# A minibinder against a Methanobrevibacter GT8 glycosyl transferase

The target, a GT8 family glycosyl transferase from Methanobrevibacter, or possibly one domain of it: MFNVVLASNNEYSSFLCITLISLLENNKNDFNDINVFILSDGITNKNINKIKDVVNEYECSLHFIKTKNIEDLNFHIASLDRDNIISFTTYSRLFISSLLPKDIDKILYLDCDSLIVDSLKQLWDEDISDYYCAGVLDCCNTTIQEMLGYSKEDKYVNAGVLLINLKKWRENNVEEKFIEFIKDNQNRFYQHDQGVINVIFKDKIKIISPKYNLQRYFQYMPYFVSRKFCCIEHEYYSKEIMDDARKNPIFLHFCAADVFRPWKNPDHPYAELYQYYAKLSNSESAIVYSTKFNNKLKLFQLLSKNKFGNFILYLTPYFLVKKVVNKSAVKELELEFEKAKQHEL

The starting 94-residue binder: MDELVDAYFEILKAYIEYLGKDSKNIEDAARIIEALAEALREAYGDDTDDFSFELLYLDDEDGKVKYRFRLEGVDVEIEGEFDEDGNLVVEIEF

This is the structural model for those sequences.
């Protein structure tokens, strides 16, 4: 039984449809039974019916789970003023123990800002009996990771794909630990629910191939340039492992800035593939390209996609890259901490 | 999005400034910028017929140089000048 969990509010329901049809198209032949659980934050009946229409041609079971009761926990979100509204939908994966049926022992959680482009069978069959979950390392800046209290040997995973040992979560009262940590640290954690998962499950997350969550620069640029741009000094995937993931991705994660989002950037490496699944799911309305197609973005695309255009960045000394990248990243994190302190007043 | 694109060009400017850190005059800095543009032209080779790098002016007295760069329909201006400490400062005008 393949149990997949996705979360969405009403605004993101068209992105959910695109992710969902890509999942079903590429996994329909590898699984006899597919259960899809939608953690719903106010999805309208119109959009529920659209989601049902997407799965109607596939042999799968679709379940909608309302997440309204999570709001009773009185959370404060430190990054509300970044022009991005972080809904309780983002945190809903922390509460899957109580949201899902008690007889479900394992699930695969997937973010809706994605495409599944190959089979998840090998991931689903991964042995996680000794772990709380399995995930892919985040391409997080080492300086930021250290400011959050992690060493260079510590593992920090991206929460966009999580193979979850739900039996172990329930047996160890993990949800209570999440709630207690959030209440004790409301104004002092980075990356929201991802930060909670990494703190609570430190050393108990199985690290899997980056092909199951290909992120940011690694979709655009070669390994060494991408690693340099991310300012990764900590233990991370080798060139060989990442090159395989870049050539043979399974899950494409379109997180972070709009340049990494194929529904905003028509020059995104996966823009045509995203259009294909958008059309297949009758969700082309999700694609709204930026009207500010400017010379800076166009030049970036020309240089970053060209092997020799990356040559200058390959030669650029790391200390210069780190100085530029860290100035912005460190300042942003400090501002989030200051805003969190002001909310305590 | 804009932060990552901005970082790309800030790094590019910082690298040009680093290569030119020991320039004794604007002509030395101009040679460095021109060498990088020529390397980029050679890297594109036959993959484009829309590449140009044109000197607009070089002013020895003000320590300032300006170029027009064009690639595949994108037209930008690149400036180099020395600040009061003698460091090369590079700007890209989109």
């Amino acid at each position: 039984m393949f149990n997949v969990v996705l979360a969405s509010n009403n605004e993101y329901s068209s992105f959910l449809c695109i992710t969902l049809i890509s999942l079903l198209e590429n996994n329909k032949n590898d699984f006899n039974d597919i259960n899809v659980f939608i953690l719903s934050d106010g999805i309208t009946n119109k959009n529920i019916n659209k989601i049902k229409d997407v799965v109607n041609e596939y042999e799968c079971s679709l379940h909608f789970i309302k997440t309204k009761n999570i709001e009773d926990l009185n959370f404060h979100i430190a990054s509300l003023d970044r022009d991005n509204i972080i809904s309780f939908t983002t945190y809903s994966r922390l509460f899957i123990s109580s949201l899902l049926p008690k007889d479900i022992d394992k699930i695969l959680y997937l973010d809706c800002d994605s495409l599944i482009v190959d089979s998840l069978k090998q991931l689903w069959d991964e042995d996680i009996s000794d772990y709380y979950c399995a995930g892919v390392l985040d391409c997080c800046n080492t300086t930021i990771q250290e400011m959050l209290g992690y060493s260079k040997e510590d593992k920090y995973v991206n929460a966009g794909v999580l193979l979850i040992n739900l039996k172990k979560w329930r047996e160890n009262n993990v949800e209570e630990k999440f709630i207690e940590f959030i209440k004790d640290n409301q104004n002092r954690f980075y990356q929201h629910d991802q930060g909670v998962i990494n703190v609570i499950f430190k050393d108990k997350i199985k690290i899997i191939s980056p092909k199951y969550n290909l992120q940011r620069y690694f979709q655009y640029m070669p390994y060494f340039v991408s690693r340099k741009f991310c300012c990764i000094e900590h233990e991370y995937y080798s060139k060989e492992i990442m090159d395989d993931a870049r050539k043979n991705p399974i899950f494409l994660h379109f997180c972070a800035a709009d340049v990494f989002r194929p529904w905003k950037n028509p020059d995104h490496p996966y823009a045509e593939l995203y259009q294909y699944y958008a059309k297949l799911s009758n969700s082309e309305s999700a694609i709204v390209y930026s009207t500010k197609f400017n010379n800076k973005l166009k030049l970036f695309q020309l240089l970053s996609k060209n092997k020799f255009g990356n040559f200058i960045l390959y030669l650029t000394p790391y200390f210069l890259v780190k100085k530029v990248v860290n100035k912005s990243a460190v300042k942003e994190l400090e501002l989030e901490f200051e805003k969190a302190k002001q909310h305590e007043l | 999005m804009d932060e990552l694109v901005d970082a790309y060009f800030e790094i590019l400017k910082a690298y040009i400034e680093y290569l030119g850190k020991d320039s004794k005059n604007i002509e030395d800095a101009a040679r460095i910028i021109e060498a990088l543009a020529e390397a980029l032209r050679e890297a594109y080779g036959d993959d484009t017929d829309d590449f140009s790098f044109e000197l607009l002016y070089l002013d020895d007295e003000d320590g300032k140089v300006k170029y027009r760069f064009r690639l595949e329909g994108v037209d930008v201006e690149i400036e180099g000048e020395f600040d009061e400490d003698g460091n090369l400062v590079v700007e890209i005008e989109f």

The site was a largely hydrophobic, helical surface spanning target residues 294 to 332, together with Y217, F229 and the stretch from A257 to F260. The binder laid its first helix along this surface, while its second helix and strands met the region from N295 to F308. Residues numbered up to 94 belong to the binder, and all higher numbers to the target.

None of these binders was made or assayed, so every structure and outcome is a prediction. Each candidate was built on the running best, initially the starting design, and compared with it.

## The first helix and its flanking contacts

The first candidate was M1V/D75A. M1 had rested against the target's A257, and D75 had hydrogen-bonded to N295 through its backbone. The modelled interface was essentially unchanged, and the starting design was retained. V1 only grazed A257 and D258, while A75 kept the hydrogen bond, which needs no particular side chain.

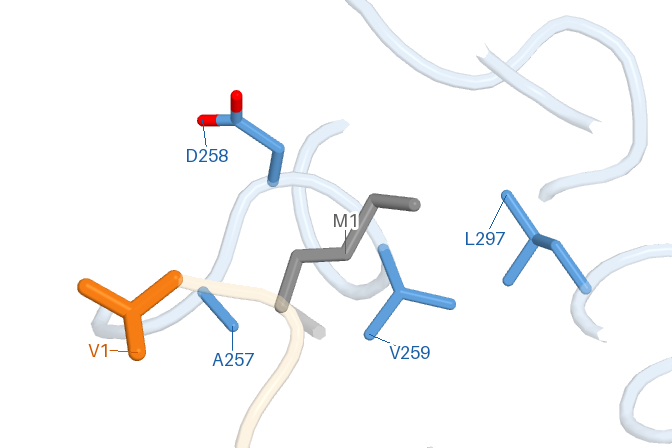
M1V near target A257, D258, V259 and L297, with the old side chain gray, the new one orange and target residues blue. In every panel, a dashed line is a polar contact in that particular model; only those that persist from model to model count as bonds in the text.

Next came V5I/F9L/Y44V. V5 had sat among V259, K296, L297 and F300, and F9 against K296, L299 and F300. Y44 had touched N306 and hydrogen-bonded to the backbone of L302. This combination was expected to reduce affinity sharply. The binder could not be placed reliably on the target, so there were no new contacts to read, although removing two aromatic rings together was a plausible cause.

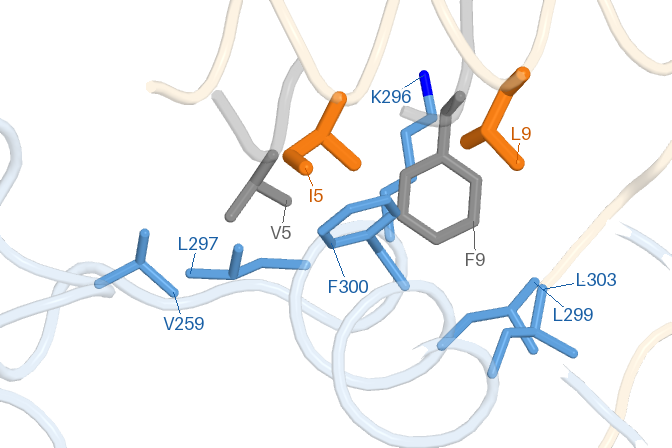
V5I and F9L with target V259, K296, L297, L299, F300 and L303.

V5W/Y18L changed that same valine along with a tyrosine that had lain against P317, F319 and L320. The modelled interface deteriorated. W5 reached no partners beyond those of valine, and L18 kept only P317. Either crowding at position 5 or the lost coverage of F319 and L320 could have been responsible.

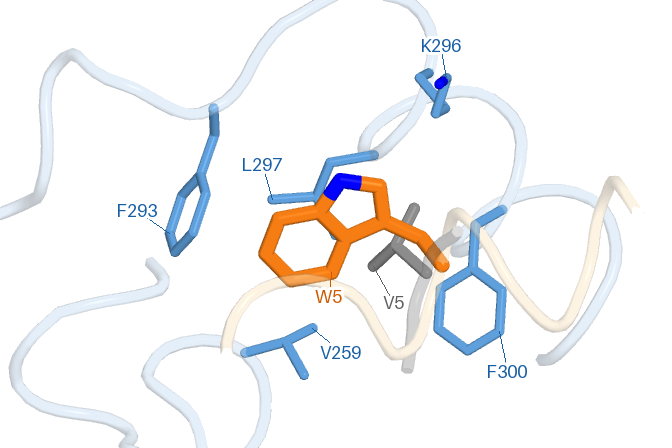
V5W among target V259, F293, K296, L297 and F300.

In D6W/Y8V, the replacements fell on an aspartate salt-bridged to K296 and a tyrosine set among F229, F300, L303 and L313. A large drop in affinity was predicted, and no dependable binding geometry emerged. Tryptophan cannot pair with a lysine's charge as aspartate does, and valine is probably too short to span the hydrophobic patch, but the two effects could not be separated.

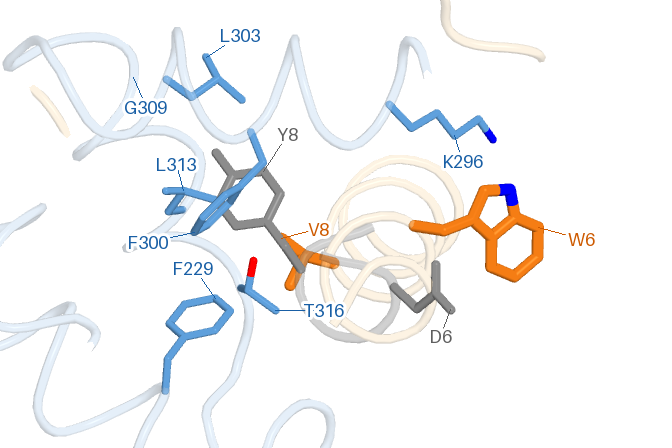
Y8V and D6W with target residues including F229, K296, F300, L303 and L313.

F9L was then tried alone, replacing the ring that met K296, L299 and F300. The modelled interface deteriorated badly. Leucine still touched K296 and L299 but no longer F300, and the binder's strand contacts shifted around L299. The likely lesson was that hydrophobicity was insufficient here without a ring's reach toward F300. This replacement may also account for much of the loss with V5I/F9L/Y44V.

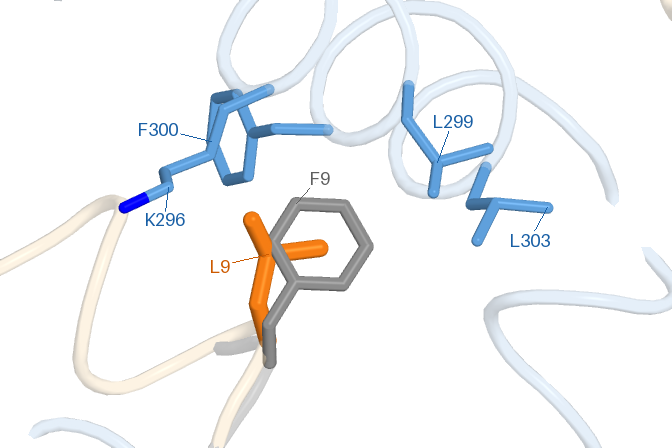
F9L beside target K296, L299, F300 and L303.

## The surface around L302 and L303

L40Y altered a leucine on the second helix that had leaned on the target's L303. It was expected to reduce affinity. Tyrosine kept L303 and added F308, so the contacts did not explain the loss. Perhaps its bulk or polar hydroxyl fitted poorly between these greasy side chains.

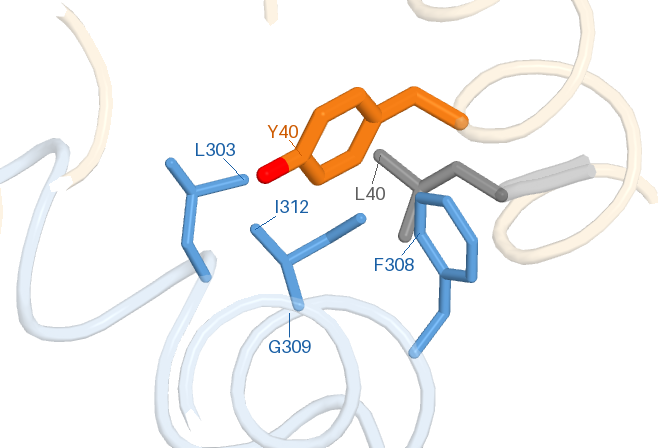
L40Y with target L303, F308, G309 and I312.

F69Y/L71Q/E72H involved the second strand and the following loop, where F69 had touched L299, and both L71 and E72 had touched L302. The modelled interface deteriorated here too. All three new residues kept those partners, though I11 lost L313 and V74 traded N295 for L299. A hydroxyl and an amide may have been costly against target leucines, which offer no side-chain hydrogen bonds in return.

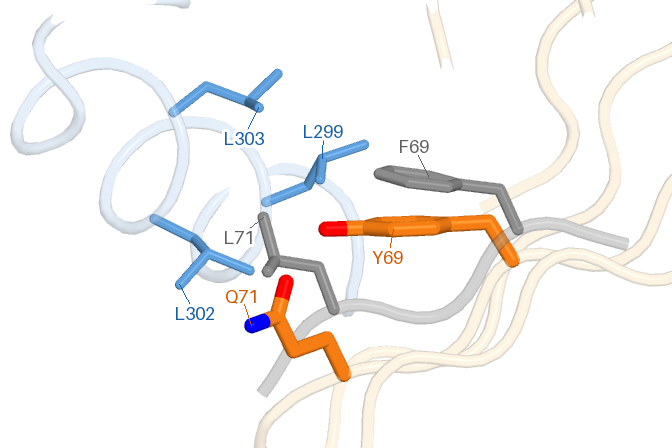
L71Q and F69Y facing target L299, L302 and L303.

## The Y217 pocket and the N306 edge

L4F enlarged a residue near the start of the first helix that had nestled against the target's Y217 and F260. This replacement was expected to enhance affinity, and the candidate became the running best. Phenylalanine kept both aromatic partners and extended to R216 and A257, while I11 slipped off L313. A broad, flat ring probably filled this aromatic pocket more completely than a branched chain.

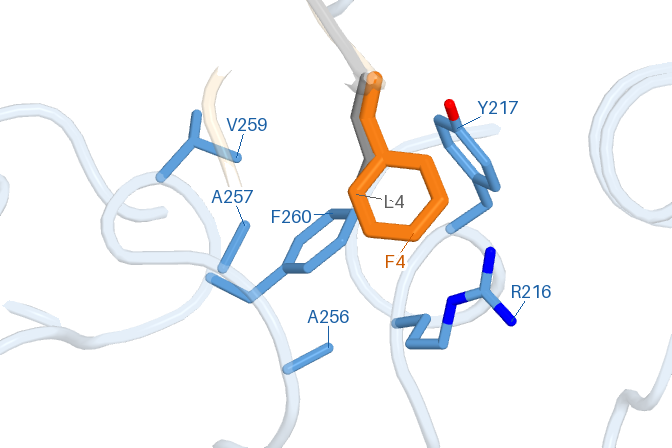
L4F with target R216, Y217, A256, A257, V259 and F260.

A43S added a hydroxyl to an alanine that had touched F308. Predicted affinity hardly moved, and the replacement was not kept. Serine formed a hydrogen bond to N306, and L40 now met F308. The new bond may simply have repaid the cost of taking the hydroxyl out of water.

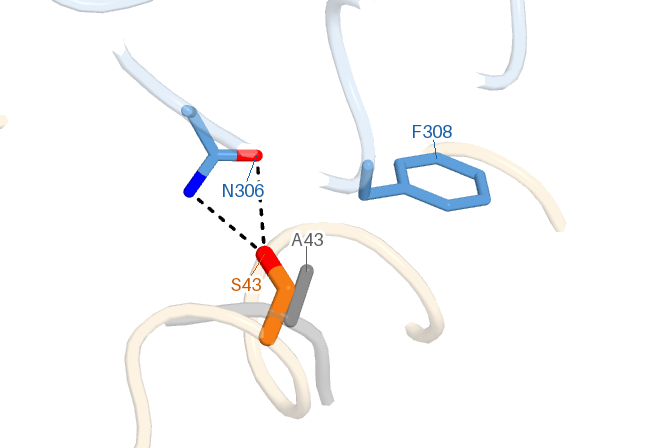
A43S beside target N306 and F308.

The next candidate was L12F/Y44L. L12 had been only loosely in touch with L303 and I312, whereas Y44 had its hydrogen bond to the L302 backbone and its contact with N306. The modelled interface deteriorated. F12 engaged F308 and I312, but L44 lost the bond and scarcely reached N306. The loss at position 44 may have outweighed any gain at 12, or F12 may itself have been too bulky.

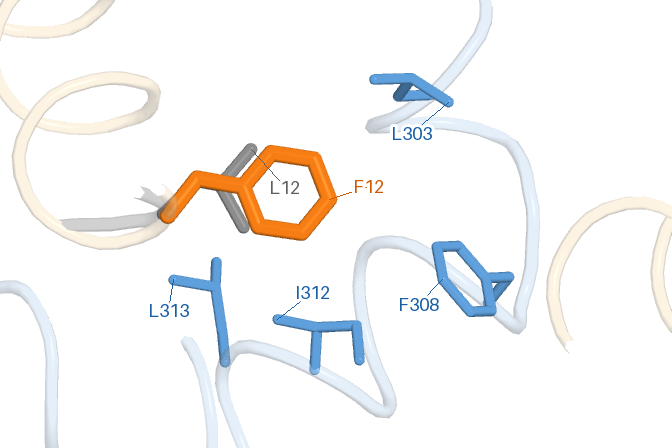
L12F with target L303, F308, I312 and L313.

## Along the first helix and across to F308

E10F replaced a glutamate that had lain against the target's V324. Affinity was expected to fall steeply. Phenylalanine touched the same valine and found no other partner, and the contacts gave no clear account of so large a loss. Possibly this position was exposed enough to prefer a charged, well-solvated side chain.

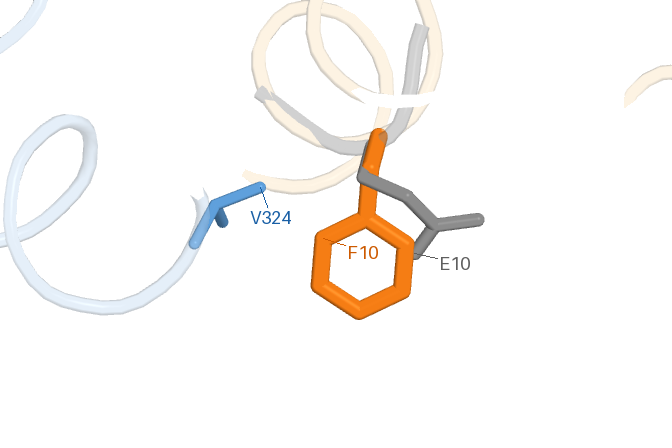
E10F next to target V324.

F4L/Y44L/E72F changed the ring in the Y217 pocket, the tyrosine bonded to the L302 backbone, and the glutamate resting on L302. The modelled interface deteriorated severely. L4 kept Y217 and F260 but exchanged R216 and A257 for F229 and F300. L44 made only glancing contacts, and F72 stayed on L302. V5 also lost V259 and Y8 lost F229, suggesting that the helix had shifted. Undoing L4F probably contributed, but the other replacements may have shared the cost.

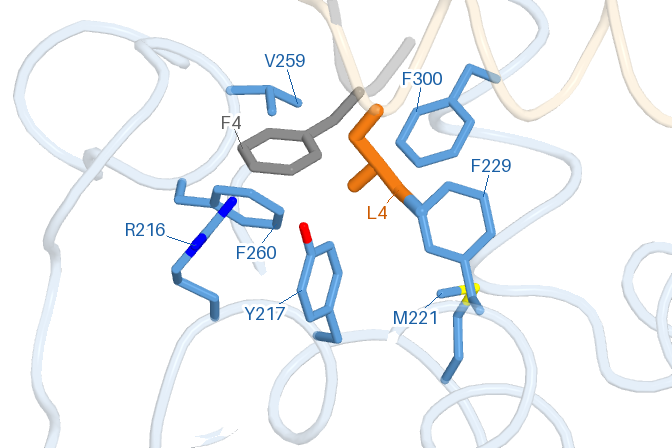
F4L among target residues including R216, Y217, F229, F260 and F300.

I11T/A43S/D47E followed. I11 had touched F229, V321 and V324, A43 had touched F308, and the loop residue D47 had no persistent partner on the target. The modelled interface improved, and all three replacements passed into the running best. T11 kept only F229, S43 again bonded to N306, and E47 stayed clear of the target. Since A43S alone had made little difference, the gain presumably involved one of the others or the combination, but the contacts did not reveal how.

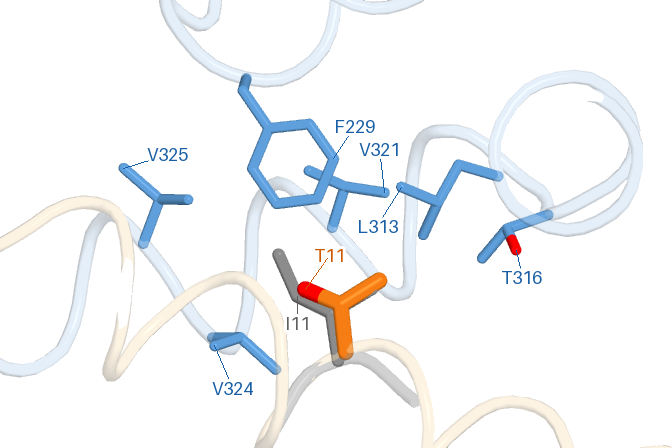
I11T with target F229, L313, T316, V321, V324 and V325.

In F4L/A39K, the old phenylalanine had been seated against Y217 and F260, and the alanine against F308. The pair was expected to reduce affinity greatly. L4 kept both partners and added V259 and F300, K39 remained against F308, and L12 lost L313. The extra contacts evidently did not compensate. Leucine probably fitted the pocket less well, as before, and a charge beside F308 may have added to the penalty.

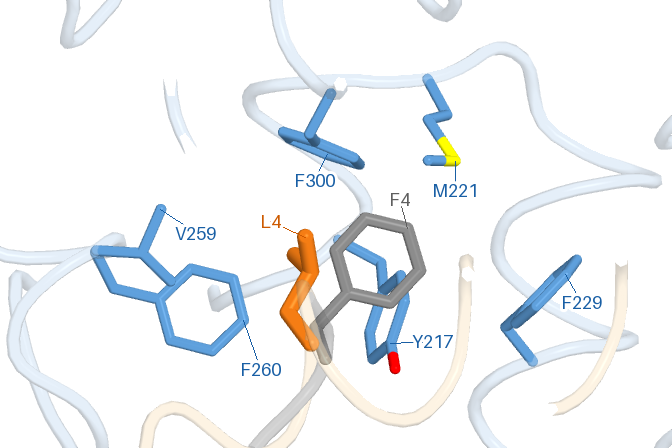
F4L with target Y217, M221, F229, V259, F260 and F300.

## The outer margins of the site

Y15F/Y44F removed two hydroxyls. Y15 had lain across I312, L315, T316 and P317, and Y44 still made its bond to the L302 backbone and touched N306. The modelled interface held about level, so the running best kept its tyrosines. F15 preserved every partner, and F44 lost the hydrogen bond but rested on L302 and N306. The rings therefore seemed to matter more than the hydroxyls, consistent with the poorer results of candidates carrying leucine or valine at 44.

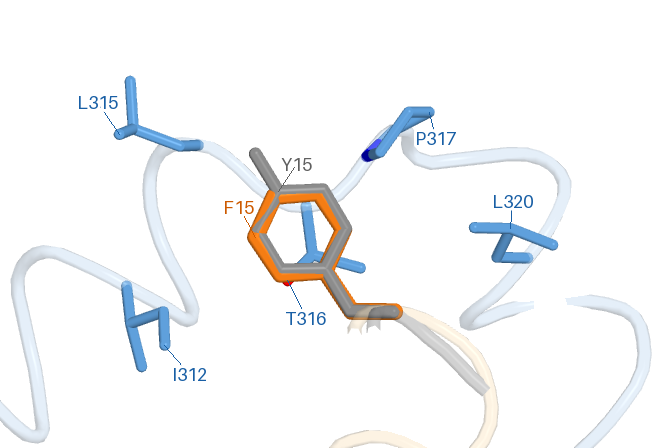
Y15F against target I312, L315, T316, P317 and L320.

A39G/D75L changed the alanine touching F308 and the aspartate whose backbone bonded to N295. This candidate was expected to enhance affinity and became the running best. G39 only brushed F308, L75 kept the backbone bond, L36 gained I312, and F69 lost L299. Removing the methyl group may have let the second helix settle closer. Leucine made no evident side-chain contact with the target, though an indirect contribution could not be excluded.

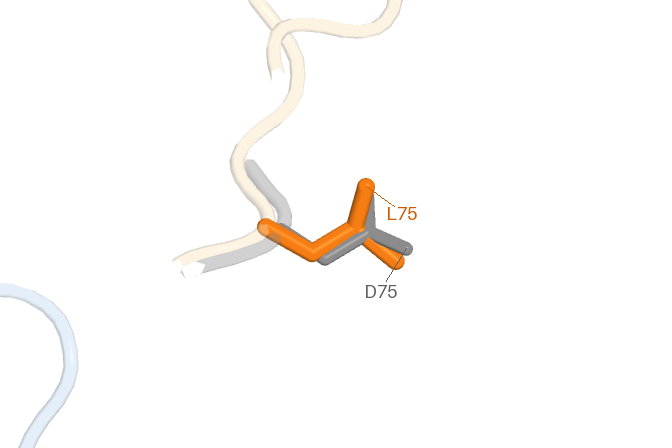
D75L, with no target residue close enough to be drawn.

## What the target wants from a binder

The best design overall carried L4F/I11T/A39G/A43S/D47E/D75L, and its confidently modelled interface was greatly improved over the start: MDEFVDAYFETLKAYIEYLGKDSKNIEDAARIIEALAEGLRESYGDETDDFSFELLYLDDEDGKVKYRFRLEGVLVEIEGEFDEDGNLVVEIEF

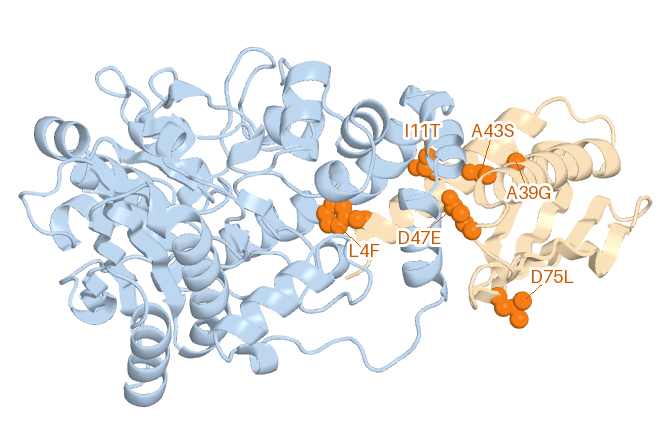
The whole final complex, with the target pale blue, the binder pale orange and side chains that differ from the start as orange spheres.

The predictions favored a first helix that presented aromatic rings to the target's hydrophobic surface. The clearest preferences, each isolated by a single replacement, were for phenylalanine over leucine at binder position 4, against Y217 and F260, and at position 9, against L299 and F300. On weaker evidence from combined replacements, they favored keeping a compact V5, the D6 salt bridge to K296, Y8 among F229, F300 and L303, and Y18 over P317 to L320.

At positions 15 and 44, either tyrosine or phenylalanine appeared to serve. Around F308, the favored designs had a small residue at 39, leucine at 40, and alanine or serine at 43. Position 11 accepted threonine, and position 75 bonded to N295 through its backbone with each side chain tried.

The predictions argued against phenylalanine at 10 and tyrosine at 40 and, less certainly, against lysine at 39 or added polarity facing L299 and L302. Above all, they disfavored trading the interface's aromatic rings for smaller aliphatic side chains, even when the smaller residue touched more of the target.